Designing a nanobody against a GST C-terminal domain-containing protein

The target is a GST C-terminal domain-containing protein from Mesangiospermae: MEDKLVLLDLWASPFAMRIFGIGRKVWASKGEDQEAEKKELIEALKTMERELGDEHFFGGERIGFVDVALVPITSWFYTFETFVNFSIEAECPKFIAWSKRCLEKESVVKSLPDPKKIYGYALELKKKFGIA

The starting nanobody, numbered sequentially along its chain like the target, is: QVQLVESGGGLVQAGGSLRLSCAASRRLSDILLIAWFRQAPGKEREFVAKILINYPDITYGDSVKGRFTISRDNAEYLVYLQMDSLKPEDTAVYYCAALVRDERGKPREENVYWGQGTQVTVSS

Backbone model:
């Protein structure tokens, strides 16, 4: 990885890991604990909305390295919304709009797992580990 | 347009300590992260530590965990690397690097800056 890209990754990856980690907690919990984790997920996504600001991409007018580093977290959103019955778009419309813009690029879509296959995998995990 | 100056390098015996400083020519509020790297002769550059300036996140390379500590001084535009329990294998030129916000507040690769490096030599 080129030296400049290493620093971009060092900045972006903690946000992706935090969002993914909270998302797993939302999926694996219930009741008041699940509601608290949903709020944390929304706040983490809103932090990224604030960093995006009025730009179409973190790379500016065009998709850049940071966008590519962050977009994989969105492949789980269908699973989270389906299992937990809430709308990320209702709470974080700018982040969802950003993700849709990234997914208009064929090279990005080809690099990401199918959200429906992730949902199937998540169902297998719930059965295997007894997650309700 | 951003200058980084490392200092605090030198010769030290194994088991000793050094503290490196990275002085930035820009306010820390304009900097997204500062990282330390090192390079020994004939080896690839190795990640040592990083600190995100506006969010609580510190990460260390595996070879230095538990021995090195990165910190910042909000009042001084300074980031420090405290190096304890030094080994001959820590001998290298140490570089600080910064990712700086552009005019629109964004993380861009053209806003990555490197210092000139400071030599650390650990004798047995």

All structures and binding effects here are computed, and it would take experiments to confirm them.

We begin with L99I, in the nanobody's CDR3, where leucine rests against the target's L7, L8 and W11. The substitution is predicted to destabilize the complex. Isoleucine still reaches L7 and L8 but loses W11, while the binder's L32 slips off W11 and its P107 off the target's V66. Branching closer to the backbone probably fits this hydrophobic patch less well, so we keep the starting design.

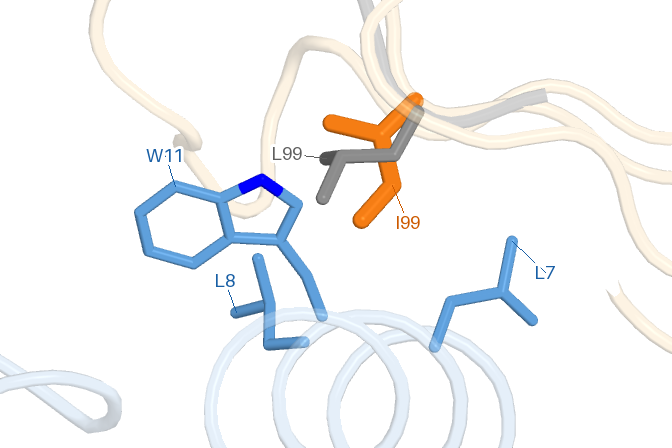
L99I beside the target's L7, L8 and W11, with the old side chain gray, the new one orange and the target's residues blue. Dashes in these pictures mark polar contacts in a single prediction; the text goes by what most predictions agree on, which may be fewer bonds.

Next comes K106R/E109P, also in CDR3. K106 hydrogen bonds to the backbone of the target's E51 and L52 and lies against its L52 and E55, while E109 touches the target's K4. Together, the substitutions are predicted to destabilize the complex. Arginine forms a salt bridge with the target's E55 and touches G60, but the backbone hydrogen bonds are gone. Proline keeps K4 and adds L8. The lost bonds may be the cost, though we cannot separate the two changes.

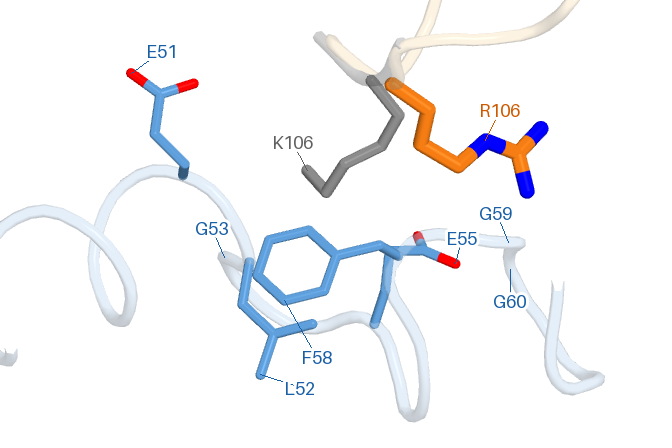
K106R with target residues including E51, L52, E55 and G60.

In CDR2, we try Y55L. The tyrosine lies against the target's F15, T47 and E51, and hydrogen bonds to E51. The prediction is a less stable complex. Leucine holds on to F15 alone, which suggests that a shorter side chain without a ring cannot span this site.

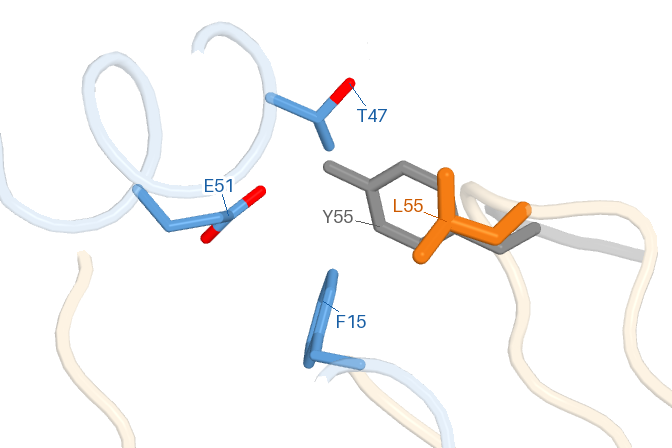
Y55L with the target's F15, T47 and E51.

K106H changes only the lysine that bonds to the backbone of the target's E51 and L52. This is predicted to destabilize the complex greatly. The model cannot place the nanobody reliably, so there are no new contacts to read. Histidine is shorter and mostly uncharged, and probably cannot stand in for an amino group on a long, flexible chain.

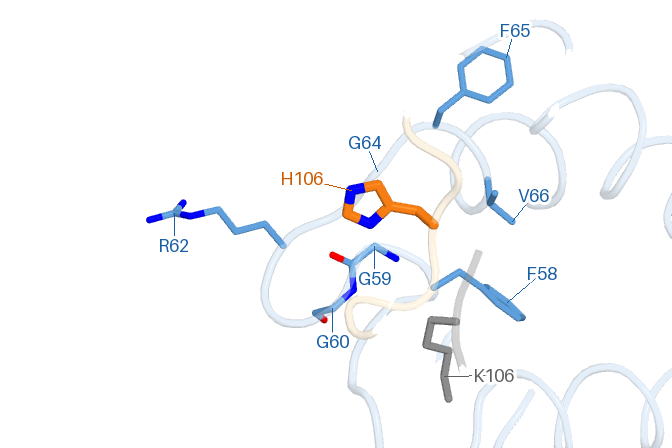
K106H, overlaid on the earlier design's pose, near target residues including F58, G59, G60 and V66.

K106E puts the opposite charge on that same position, next to the target's E51, L52 and E55. A large destabilization is predicted, again without a dependable binding geometry. Glutamate cannot donate hydrogen bonds to backbone carbonyls, and the acidic target residues nearby would likely repel it.

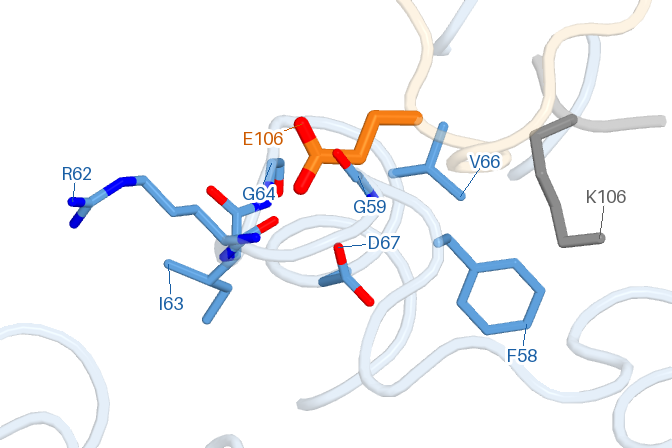
K106E, overlaid on the earlier design's pose, near target residues including F58, G59, R62 and D67.

Now take L32F/K106M. In CDR1, L32 touches the target's W11, and K106 makes the backbone bonds we have just discussed. The pair is predicted to destabilize the complex severely, and no clear arrangement emerges. Methionine has roughly lysine's reach without its amino group, which would fit the other results at 106, but the bulkier phenylalanine could also be responsible.

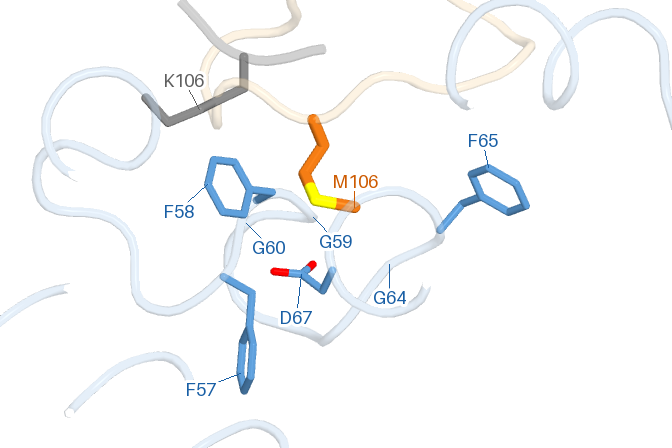
K106M, overlaid on the earlier design's pose, near target residues including F58, G59, G60 and D67.

D57E/R108M involves two loops. D57, in CDR2, sits against the target's P14, and R108, in CDR3, touches G59 and hydrogen bonds to the backbone of the target's F58 and G59. Here the complex is predicted to be much less stable, with the nanobody's placement uncertain. Methionine cannot make arginine's side-chain hydrogen bonds, a plausible cause, although the longer acid at 57 may contribute. The starting design remains the best design so far.

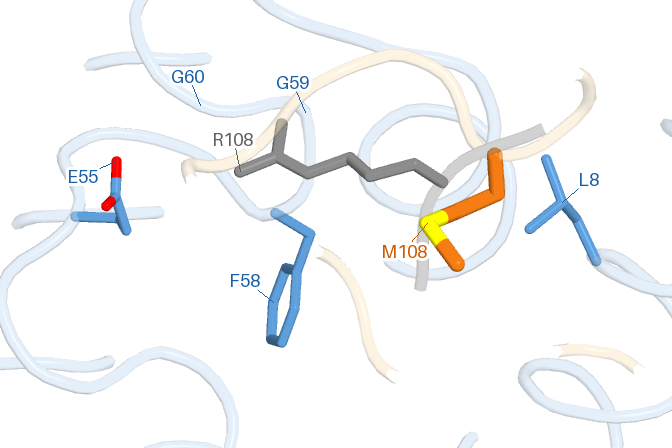
R108M, overlaid on the earlier design's pose, with the target's L8, E55, F58, G59 and G60.

K50E/Y55H alters CDR2 in two places. K50 touches the target's L10 and hydrogen bonds to its backbone, while Y55 spans the target's F15, T47 and E51. This combination is predicted to stabilize the complex. Glutamate stays against L10 without the hydrogen bond, and histidine gives up T47 but keeps F15 and E51, including the hydrogen bond. Elsewhere, the binder's framework residue F37 gains contact with L10, and its D57 forms a salt bridge with the target's R18. Perhaps the loop settles more favorably against the target, but neither substitution can take the credit alone. We carry both forward as the best design so far.

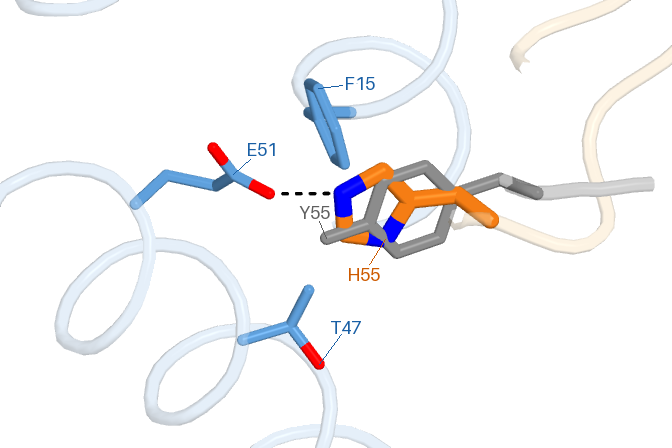
Y55H with the target's F15, T47 and E51.

On that background we try L52M. This CDR2 leucine lies against the target's W11, P14 and F15. The substitution is predicted to destabilize the complex sharply, leaving no trustworthy model of the interface. Methionine is hydrophobic too, so the site seems to depend on leucine's compact, branched shape.

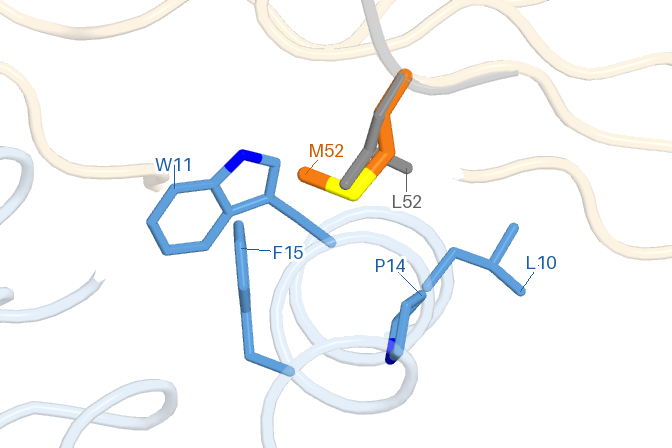
L52M, overlaid on the earlier design's pose, with the target's L10, W11, P14 and F15.

L28I concerns a CDR1 residue that has no consistent contact with the target. The predicted result is a strongly destabilized complex whose geometry is unresolved. The contacts do not explain this, and an effect on the shape of the loop is only a guess.

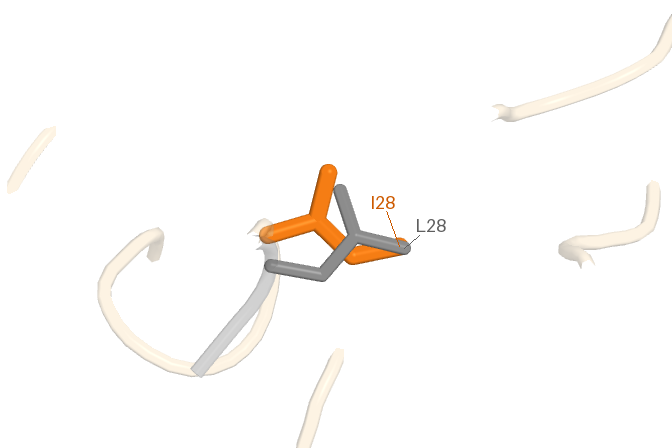
L28I, overlaid on the earlier design's pose, with no target residue close enough to be drawn.

Back in CDR3, R104N replaces an arginine that lies along the target's E55 and forms a salt bridge with it. Predicted stability falls steeply, and the nanobody finds no well-defined position. Asparagine is short and neutral, so the loss of that charge pair is the likely reason.

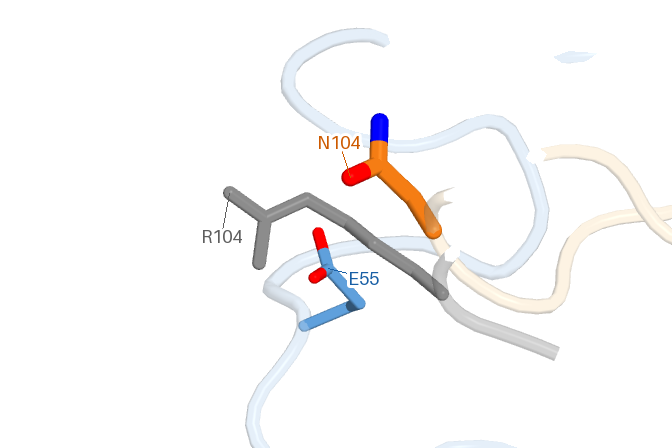
R104N, overlaid on the earlier design's pose, with the target's E55.

H55G removes the side chain that touches the target's F15 and hydrogen bonds to its E51. This is predicted to destabilize the complex greatly, and the model offers no reliable contacts. Glycine would leave the site empty and could also make CDR2 more flexible.

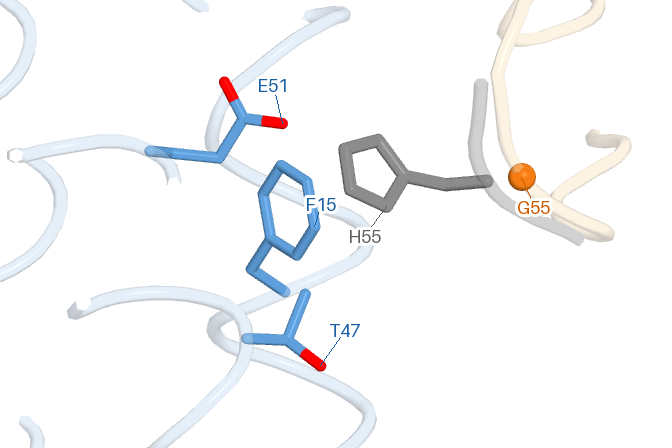
H55G, overlaid on the earlier design's pose, with the target's F15, T47 and E51.

With L52T, we return to the binder's leucine against the target's W11, P14 and F15. A major loss of stability is predicted, with no settled way of docking. Threonine is smaller and more polar, and probably covers these rings poorly. As with methionine, a departure from leucine's shape appears costly.

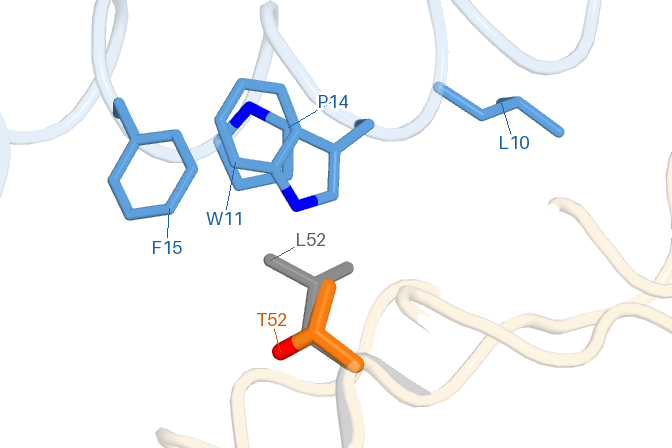
L52T, overlaid on the earlier design's pose, with the target's L10, W11, P14 and F15.

P107F changes the CDR3 proline that touches the target's W11 and V66. The substitution is predicted to destabilize the complex. Phenylalanine keeps both partners and adds the target's F58. Around it, the binder's K106 and R108 gain salt bridges with the target's D54 and E55 respectively, and its E109 reaches L8. However, the binder's H55 loses its contact and hydrogen bond with E51, and its L99 loses L7. The larger ring seems to shift the interface, giving up contacts that matter more than those it gains.

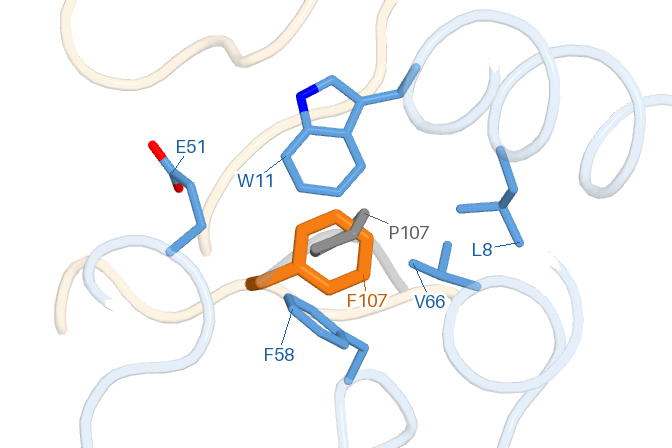
P107F, with the old binder overlaid on the new pose, beside the target's L8, W11, E51, F58 and V66.

Next is L52K/H55Y. The binder's L52 covers the target's W11, P14 and F15, and H55 touches F15 and bonds to E51. The complex is predicted to be far less stable, and its arrangement is unclear. Since tyrosine occupied 55 in the starting design, suspicion falls on the charged lysine at a hydrophobic site, though this pair does not isolate it. K50E/Y55H is still the best design so far.

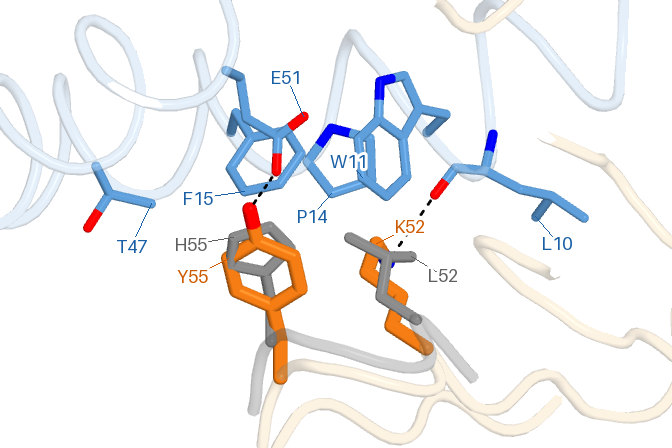
L52K/H55Y with the target's L10, W11, P14, F15, T47 and E51.

H55F exchanges that histidine, with its contact to the target's F15 and hydrogen bond to E51, for phenylalanine. This is predicted to stabilize the complex. The new ring touches the target's W11, F15, T47, M48 and E51. It cannot make the hydrogen bond, but the binder's N54 now makes one to E51, and its P56 and D57 lie against the target's R18. The binder's L52 loses P14 and F15, and its V112 loses the target's K4. A nonpolar ring apparently settles more fully into this site while a neighbor supplies the polar partner. We keep F55 alongside E50 in the best design so far.

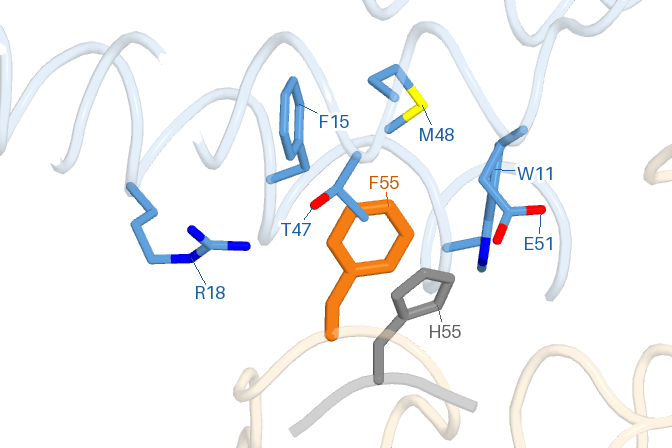
H55F with the target's W11, F15, R18, T47, M48 and E51.

From there we try L99M, at the CDR3 leucine against the target's L7, L8 and W11. The prediction is a strong destabilization of the complex. Methionine touches the same residues, so the contacts alone do not account for it. Taken with the isoleucine result, it suggests that leucine's exact shape matters here, and we leave it in place.

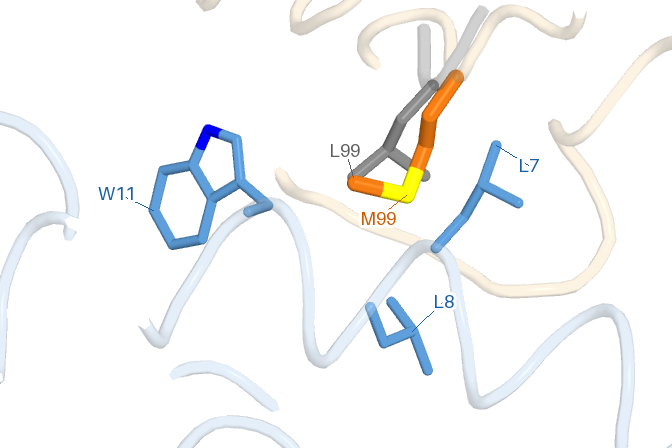
L99M with the target's L7, L8 and W11.

The best design overall differs from the start by K50E/Y55F. It is predicted to form a more stable complex, with moderate confidence in the modelled interface, and its sequence is: QVQLVESGGGLVQAGGSLRLSCAASRRLSDILLIAWFRQAPGKEREFVAEILINFPDITYGDSVKGRFTISRDNAEYLVYLQMDSLKPEDTAVYYCAALVRDERGKPREENVYWGQGTQVTVSS

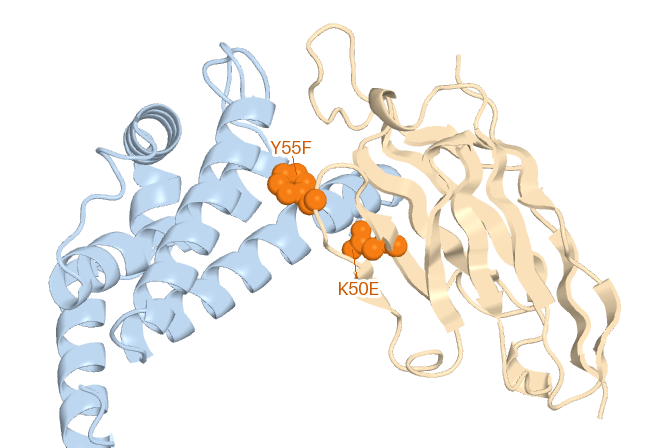
The whole final complex, with the target pale blue, the binder pale orange and the side chains that differ from the start as orange spheres.

So what does this target want from a binder? The predictions favor close hydrophobic coverage of its helical L7, L8, L10 and W11, supplied by the binder's L32, L33, L52 and L99 together with the framework's F37 and F47. Leucine is preferred at 52 and 99, even over similar side chains. Position 55 favors an aromatic ring, with phenylalanine doing best among the target's W11, F15, T47, M48 and E51. Beside it, the binder's N54 bonds to E51 and D57 pairs with the target's R18. Glutamate at 50 is compatible with all this, although its own contribution is unknown.

On the acidic side of the site, the predictions favor long, positively charged side chains in CDR3: R101 for the target's E51, R104 for its E55, K106 for the backbone of its E51 and L52, and R108 for the backbone of its F58 and G59. The evidence from single substitutions is clearest for R104 and K106. The predictions argue against shortening or neutralizing those residues, reversing the charge at 106, removing the ring at 55 or putting a bulky ring in place of P107. They also favor leaving the binder's L28 alone, even though it makes no lasting contact with the target.